# Nanobody variants against wheat eIF1A

The target is the S1-like domain of eukaryotic translation initiation factor 1A from Triticum aestivum.

Target sequence: DKRELVFKEDGQEYAQVTRMLGNGRCEAICVDGTKRLCHIRGKMHKKVWIAAGDIVLVGLRDYQDDKADVILKYM

Starting nanobody, numbered sequentially along the chain: QWQLVESGGGLVQAGGSLRLSCTASGFISSDSIMGWYRQTAGNEREWVAFIIGGSITDFADSVKGRFTISRDNAKNTVYLQMNSLKPEDTAVYYCATQLFFGSGGRSGPVYWGQGTPVTVSS

Predicted structure:
């Protein structure tokens, strides 16, 4: 089938989840070396299971460099 | 000019192995993503595998367990090891990478190689 690898855009970063924190949150180490607290939106949380070791794309936040939002999970 | 060059393709019998290489003519950041794709005539490209940061990897279901991917940053090279090859793996294999301009999520251009043909005979 048709499947393309999603490359990051400005303001996004690749990351690997290091642990789940509950309440729609996880900790991830981003490829830039920064550990970030990542928020998983409830719609995604119900459809896509995220666990430690998974690789995700996260959106970075202005002025809160230690936090991010999960955009997608790589398979 | 900055280029990606694939190599290592060829003719191999089913059950055999090949190792593809993708070498950049210039610096590739250790945090870059490198992907492998393949394409048969008349079809859209199919994603095969990626590697991020030298150790974070994933694979299309059709190749899981048979292919592995690794990176040698000193040589600006990523390898796709293809084992237990099947006639269905016959394709032109392309690599692609996204260059980064520093840390913190700055994206750069995506570059594609010219492709290396792989034929798996039965």
């Amino acid at each position: 089938d048709k499947r393309e690898l999603v490359f990051k855009e400005d303001g996004q970063e690749y990351a690997q989840v290091t642990r789940m924190l509950g309440n729609g949150r996880c900790e991830a180490i981003c490829v830039d070396g920064t550990k970030r607290l990542c928020h998983i939106r409830g719609k995604m949380h119900k459809k896509v299971w995220i666990a430690a070791g998974d690789i995700v794309l996260v959106g970075l936040r202005d002025y809160q460099d230690d936090k991010a939002d999960v955009i997608l999970k790589y398979m | 000019q900055w280029q990606l060059v694939e190599s290592g393709g060829g003719l191999v019998q089913a059950g055999g192995s090949l190792r593809l290489s993708c070498t950049a003519s210039g610096f590739i950041s250790s945090d870059s993503i490198m992907g492998w794709y393949r394409q048969t005539a008349g079809n859209e490209r199919e994603w095969v595998a990626f590697i991020i940061g030298g150790s974070i990897t994933d694979f299309a279901d059709s190749v899981k367990g048979r292919f592995t991917i690794s990176r040698d940053n000193a040589k600006n090279t990523v390898y796709l090891q293809m084992n237990s090859l099947k006639p269905e793996d016959t394709a032109v294999y392309y690599c692609a990478t996204q260059l980064f301009f520093g840390s913190g999520g700055r994206s750069g251009p995506v570059y594609w190689g010219q492709g290396t043909p792989v034929t798996v005979s039965s």

All structures and binding changes here are computational predictions, not laboratory measurements.

## Round 1: Asp31 to Asn, Asp58 to Glu, Arg106 to Gly

Following these replacements, one in each CDR, the binder is predicted to bind less tightly than the starting design, which remains the parent. Neither can be placed reliably on the target, so contacts offer no explanation.

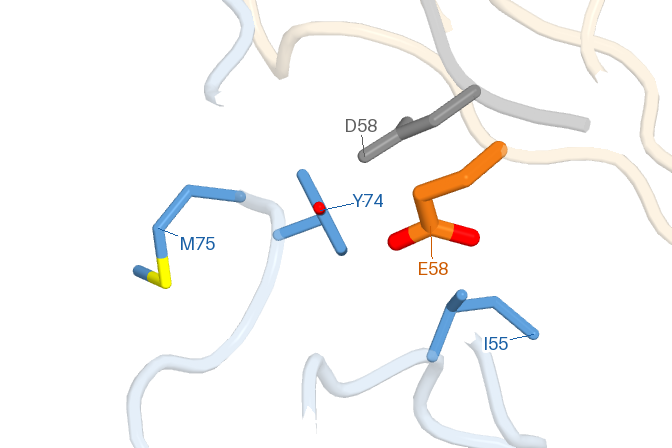
Asp58 to Glu, with the old side chain gray, the new one orange, and target Ile55, Tyr74 and Met75 blue. Throughout, dashed lines are the polar contacts of just the one model drawn; the text counts only contacts that most of the models share.

## Round 2: Ser107 to Gly, Val110 to Phe

This CDR3 variant has a predicted affinity similar to the parent's. Its placement is still too uncertain to interpret, and neither replacement is kept.

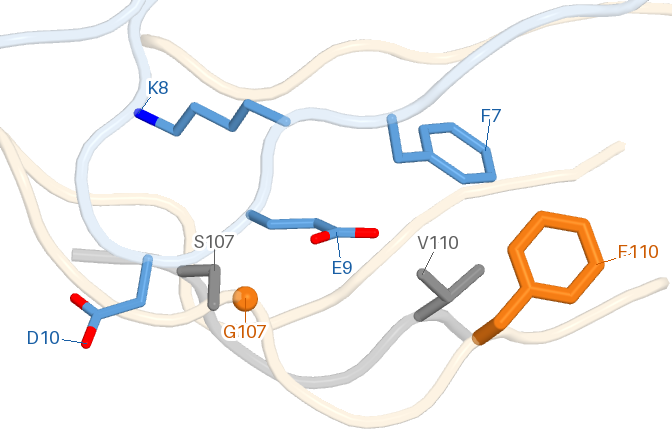
Ser107 to Gly and Val110 to Phe, with target Phe7 through Asp10.

## Round 3: Ile33 to Met, Phe100 to Arg, Gly105 to Arg

With these replacements, the modelled binder holds the target far more firmly and becomes the parent.

A credible pose appears, with Met33 in CDR1 nestled among target Leu5, Phe7, Tyr14 and Tyr74. Flexible, unbranched methionine may fit this hydrophobic patch better than isoleucine. In CDR3, Arg100 rests against target Lys8 despite their like charges, and Arg105 grazes target Asp10. The three contributions cannot be separated.

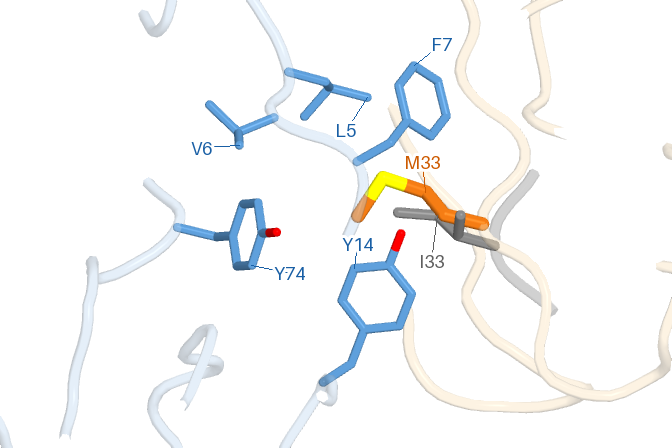
Ile33 to Met, with target Leu5, Phe7, Tyr14 and Tyr74.

## Round 4: Ile56 to Leu, Asp58 to Leu, Gly104 to Glu

Should these replacements be adopted, the target is expected to be held about equally tightly, so the parent stays.

The pose shifts. In CDR2, residue 56 moves from target Ile55 to Gln16, while Leu58 settles against target Ile55 and Tyr74. Binder Phe50 loses those same two partners, suggesting an even trade. Residue 104 in CDR3 has no stable contact either way.

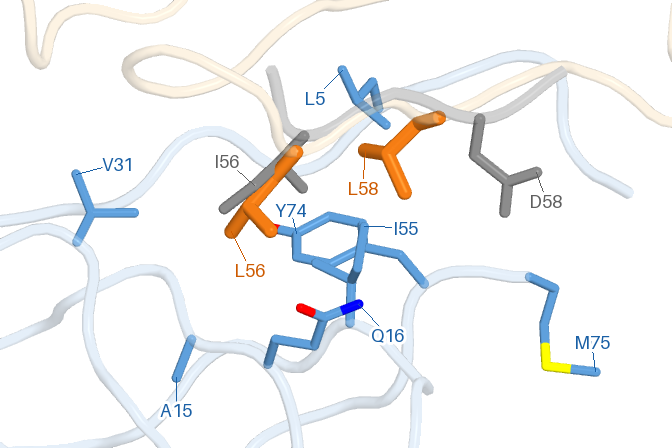
Ile56 to Leu and Asp58 to Leu, with target Gln16, Ile55 and Tyr74.

## Round 5: Asp58 to Gly, Ser107 to Gly, Val110 to Pro

Following these changes, the target is predicted to be bound worse than by the parent.

Gly107 gives up serine's hydrogen bonds to target Asp10, a possible cost despite new salt bridges elsewhere. Pro110 preserves the contact with target Phe7, and Gly58 only brushes target Met75.

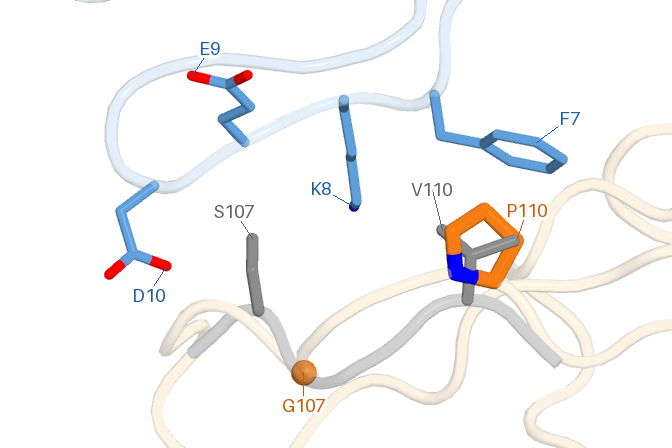
Ser107 to Gly and Val110 to Pro, with target Phe7 through Asp10.

## Round 6: Met33 to Ile, Ser55 to Gly, Gln98 to Leu

This variant's computed affinity is far lower than the parent's, and its pose is unreliable.

In the parent, Met33 and CDR3 Gln98 both lie against target Phe7, whereas CDR2 Ser55 has no consistent partner. Disturbed packing around that ring is a plausible cause.

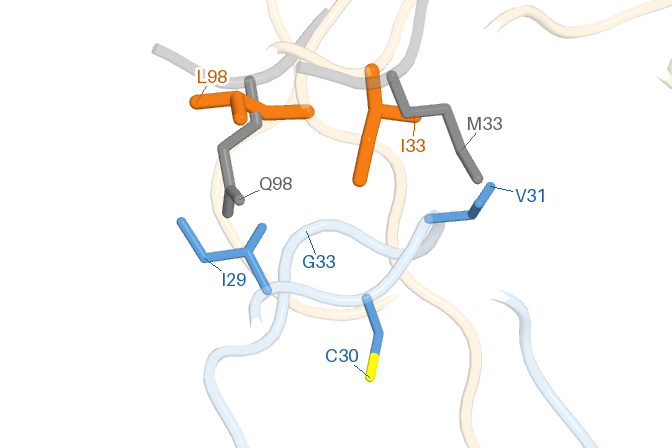
Met33 to Ile and Gln98 to Leu, with target Ile29, Cys30 and Val31, the parent overlaid on the new pose.

## Round 7: Arg100 to Gly, Arg106 to Gly, Ser107 to Gly

With three new glycines, the modelled binder holds the target about as firmly, and the parent is retained.

Ser107's hydrogen bonds to target Asp10 disappear, but so does Arg100's like-charge contact with target Lys8. Gly107 and Gln98 bond to that lysine's backbone, perhaps compensating. Residue 106 remains peripheral.

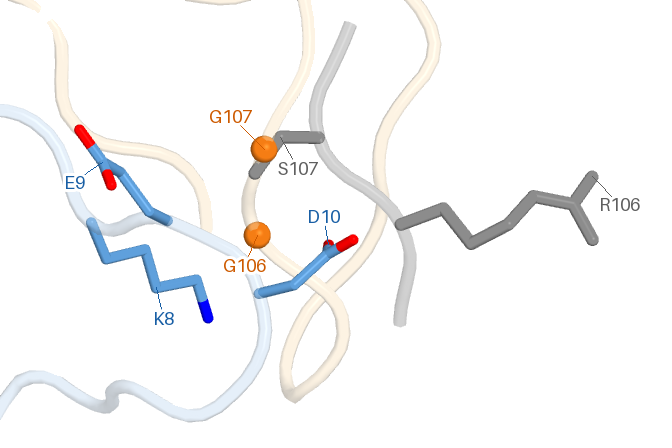
Ser107 to Gly and Arg106 to Gly, with target Lys8, Glu9 and Asp10.

## Round 8: Ala96 to Tyr, Arg100 to Glu

Should this pair be adopted, the target is expected to be held more tightly. Both are carried forward.

Ala96 in CDR3 hardly reaches target Phe7, while the larger tyrosine meets both Leu5 and Phe7. Glu100 turns the like-charge pairing with target Lys8 into a salt bridge, though it lies near acidic target Glu13. Binder Gln98 also gains hydrogen bonds to target Tyr14 and the Lys8 backbone. Packing, charge or both may account for the gain.

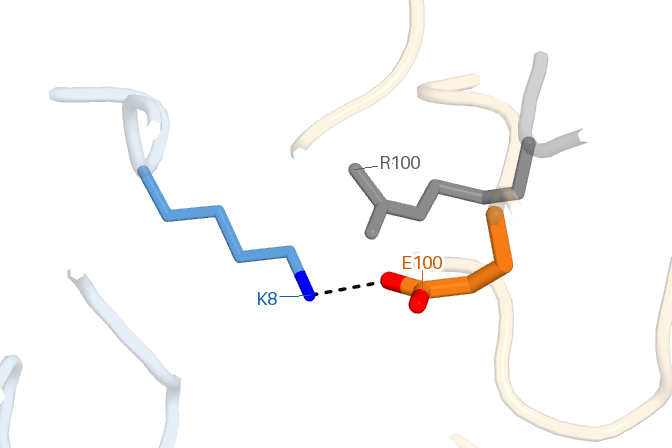
Arg100 to Glu, with target Lys8, the parent overlaid on the new pose.

## Round 9: Asp31 to Tyr, Arg105 to Ile, Ser107 to Met

Following these replacements, the target is predicted to be bound far worse than by the parent.

In the current parent, Arg105 forms a salt bridge with target Asp65, lies on Leu60 and bonds to the Gly11 and Arg61 backbones. Short, uncharged isoleucine loses all of this. Met107 lacks serine's hydroxyl for bonding to target Asp10, while residue 31 stays on target Val31. The lost polar contacts probably matter.

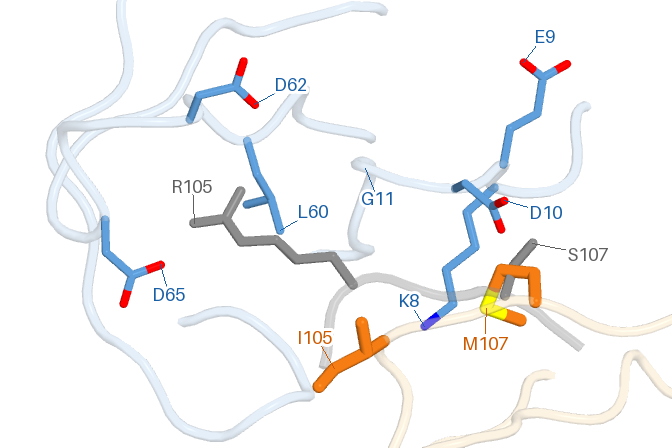
Ser107 to Met and Arg105 to Ile, with target Asp10, Leu60 and Asp65.

## Round 10: Met33 to Ala, Phe59 to Tyr, Tyr96 to Ala

After these changes, the binder is predicted to bind far less tightly.

Both alanines still touch target Phe7 but lose Leu5, likely leaving the hydrophobic patch underfilled. Residue 59 in CDR2 only skims target Met75 in either form.

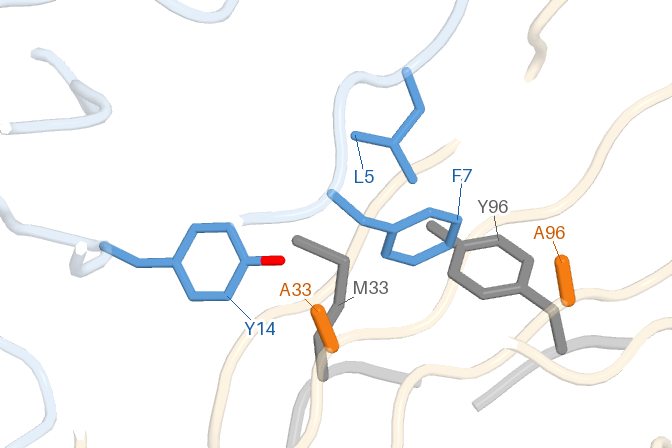
Met33 to Ala and Tyr96 to Ala, with target Leu5, Phe7 and Tyr14.

## Round 11: Glu100 to Phe, Arg105 to Gly, Ser107 to Gly

This variant's predicted affinity is lower than the parent's.

The pose moves, and Phe100 lies against target Glu9 and Asp10 instead of pairing with Lys8. The glycines lose the salt bridge to target Asp65 and hydrogen bonds to Asp10. A less polar CDR3 seems poorly matched to these charged loops.

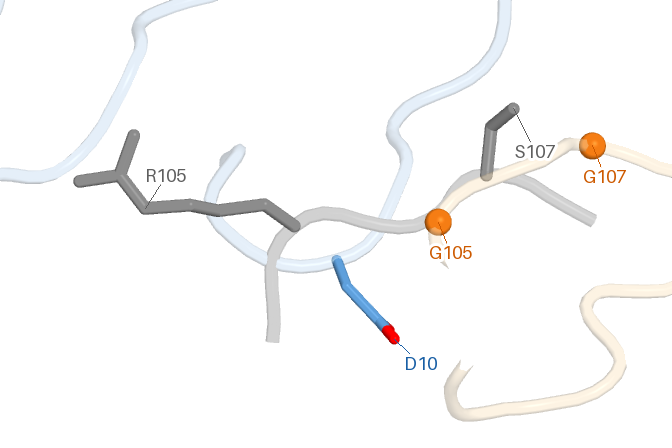
Arg105 to Gly and Ser107 to Gly, with target Asp10, the parent overlaid on the new pose.

## Round 12: Phe50 to Met, Asp58 to Phe, Gln98 to Asn

With these replacements, the modelled binder holds the target far less firmly and has no dependable pose.

In the parent, CDR2 Phe50 covers target Leu5, Ile55 and Tyr74, Asp58 bonds to the target Met75 backbone, and Gln98 links target Lys8 and Tyr14. Losing the ring, the carboxylate or glutamine's reach could each contribute.

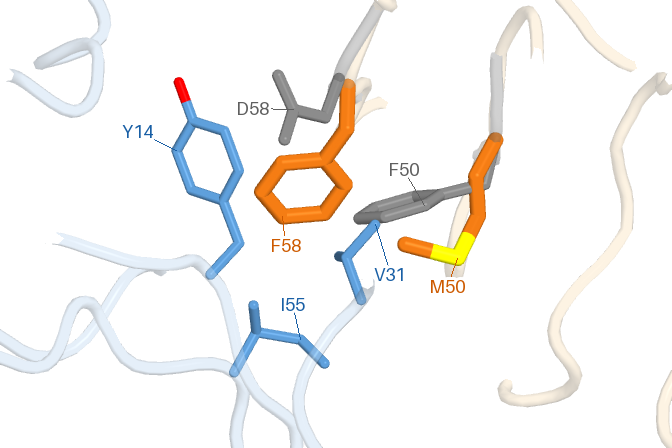
Asp58 to Phe and Phe50 to Met, with target Tyr14, Val31 and Ile55, the parent overlaid on the new pose.

## Round 13: Tyr96 to Ala, Arg105 to Gly, Ser107 to Gly

Should these truncations be adopted, the target is expected to be held far more weakly.

Their positions lose contact with target Leu5, Asp65 and Asp10, respectively. The binder shifts, and framework Tyr37 and Trp47 also lose their packing against target Leu5. Hydrophobic and polar anchors appear to weaken together.

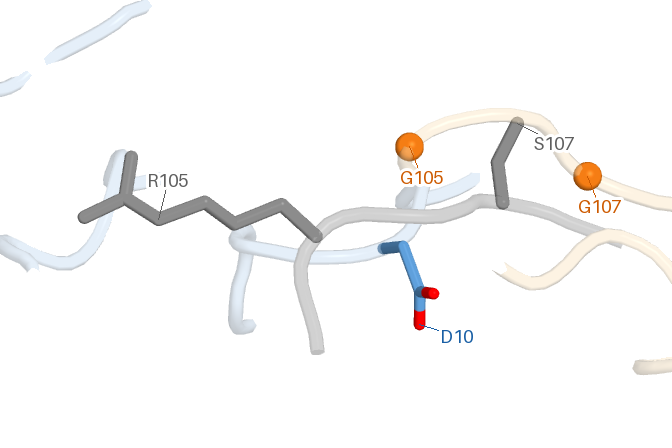
Arg105 to Gly and Ser107 to Gly, with target Asp10, the parent overlaid on the new pose.

## Round 14: Met33 to Val, Ile56 to Leu, Glu100 to Trp

Following these replacements, the target is predicted to be bound far worse than by the parent.

The shorter Val33 retains target Tyr14 but loses Leu5 and Phe7, and Trp100 cannot form the salt bridge with target Lys8. Either loss may outweigh Leu56's added contact with target Gln16.

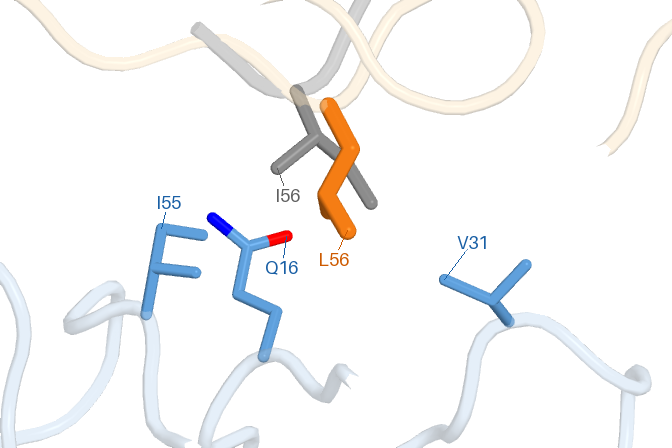
Ile56 to Leu, with target Gln16, Val31 and Ile55.

## Round 15: Asp58 to Ile, Tyr96 to Ala, Val110 to Ile

After these changes, the binder is expected to bind far less tightly.

In an altered pose, Ile58 trades the hydrogen bond to target Met75 for packing against Leu5, Ile55 and Tyr74. Ile110 stays on target Phe7, but Ala96 disengages and binder Tyr37 loses target Glu4 and Leu5. The added CDR2 packing apparently cannot compensate.

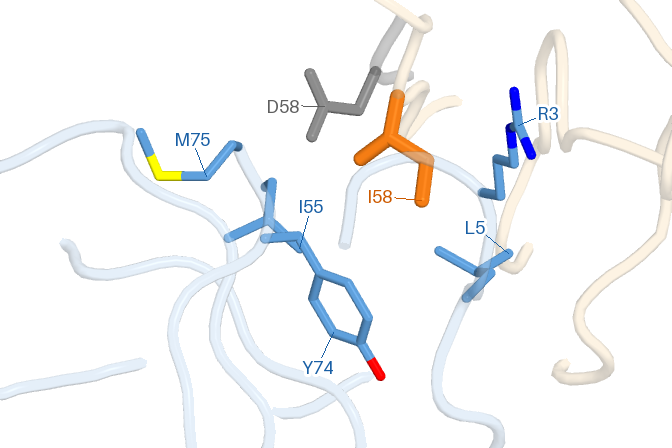
Asp58 to Ile, with target Leu5, Ile55, Tyr74 and Met75.

## Round 16: Asp31 to Met, Ile56 to Leu, Glu100 to Arg

This variant's predicted affinity is higher, and it becomes the parent.

Met31 touches target Asp32 as well as Val31, and removes a negative charge near that acid. Leu56 exchanges target Ile55 for Gln16. Arg100 forms a salt bridge with target Glu13 while accepting like-charged Lys8 nearby, the reverse of glutamate's arrangement. Binder Arg105 and Ser107 gain hydrogen bonds to target Lys8. Better charge matching may help, but no replacement is tested alone.

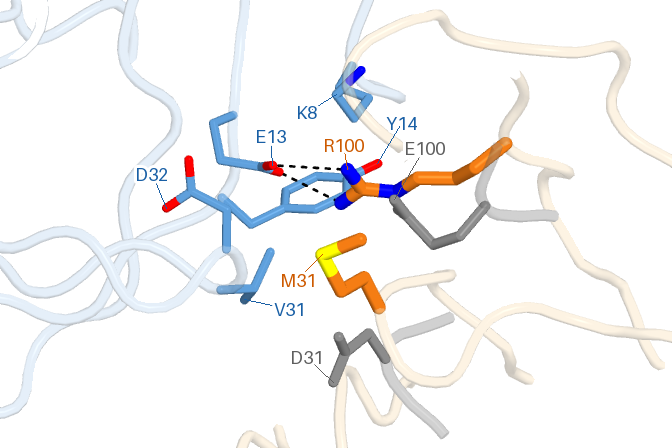
Glu100 to Arg and Asp31 to Met, with target Lys8, Glu13, Val31 and Asp32.

## Round 17: Met33 to Leu, Asp58 to Trp, Gln98 to Met

With these replacements, the modelled binder holds the target far less firmly and cannot be placed with confidence.

Methionine lacks the amide with which Gln98 can bond to target Lys8 and Tyr14. Branching at 33 or bulk at 58 may also disturb the fit.

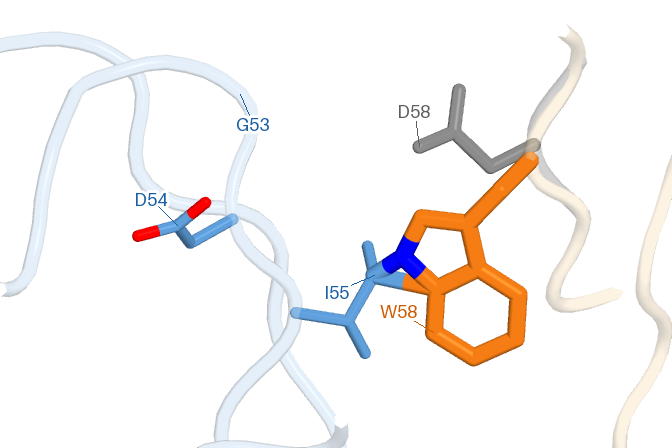
Asp58 to Trp, with target Gly53, Asp54 and Ile55, the parent overlaid on the new pose.

## Round 18: Phe50 to Leu, Asp58 to Asn, Tyr96 to Leu

Should this set be adopted, the target is expected to be held far more weakly.

The pose changes. Leu50 keeps target Leu5 but loses Ile55 and Tyr74, and Asn58 leaves target Met75 for Ile55. Leu96 retains tyrosine's partners, so contacts alone reveal no cost there.

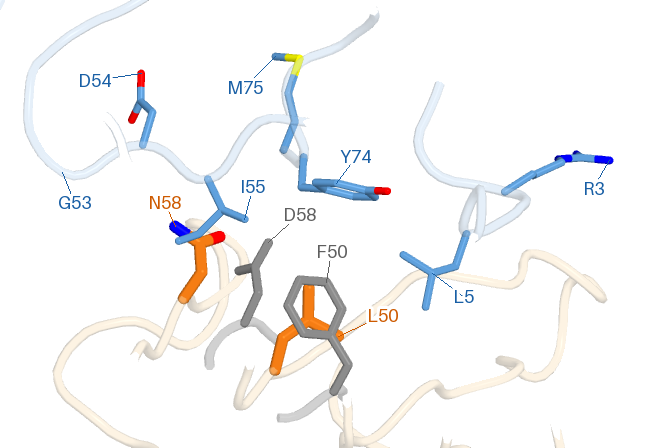
Asp58 to Asn and Phe50 to Leu, with target Leu5, Ile55, Tyr74 and Met75.

## Round 19: Met33 to Ile, Arg106 to Gly, Ser107 to Gly

Following these replacements, the target is predicted to be bound worse than by the parent.

Like valine, Ile33 reaches only target Tyr14, again suggesting that branched side chains fit poorly. The glycines make backbone hydrogen bonds to target Lys8 and Asp10, but serine's side-chain bonds are gone.

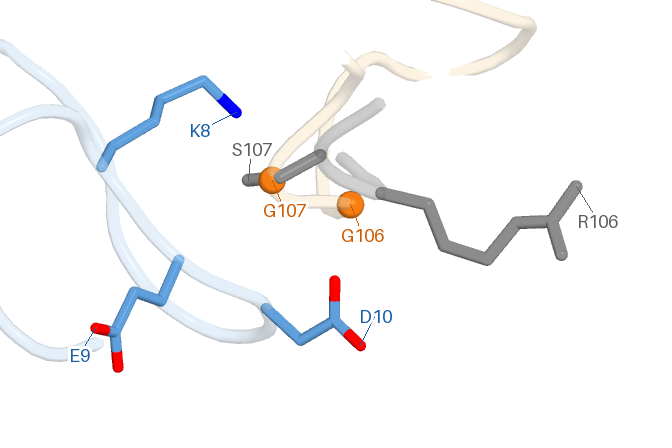
Ser107 to Gly and Arg106 to Gly, with target Lys8, Glu9 and Asp10.

## What the predictions favor

The best design is the round 16 variant, which builds on rounds 3 and 8. Its predicted binding is far better than the starting design's, with moderate confidence in the interface.

Final sequence: QWQLVESGGGLVQAGGSLRLSCTASGFISSMSMMGWYRQTAGNEREWVAFIIGGSLTDFADSVKGRFTISRDNAKNTVYLQMNSLKPEDTAVYYCYTQLRFGSGRRSGPVYWGQGTPVTVSS

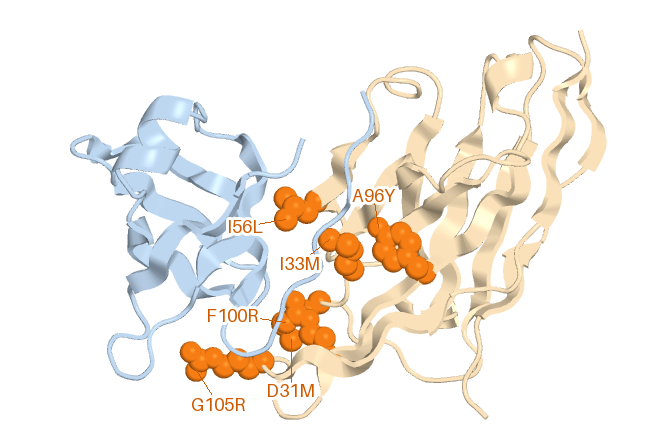
The final complex, target pale blue and binder pale orange, with side chains that differ from the start as orange spheres.

Because replacements always come in groups, preferences at single positions are inferences. The predictions favor covering target Leu5, Phe7, Tyr14 and Tyr74 with flexible Met33 and aromatic Phe50 and Tyr96, supported by binder Tyr37, Trp47 and Val110.

Around that patch, they favor a polar CDR3: Gln98 bonding to target Lys8 and Tyr14, and Arg105 reaching target Asp65. Ser107 suits the target loop from Lys8 to Asp10, although glycine is sometimes tolerated. Binder position 100, between target Lys8 and Glu13, accepts either charge. Met31 and Leu56 fit at the edge.

The predictions disfavor small or branched residues at binder position 33, losing the rings at 50 or 96, and replacing Gln98 or Arg105.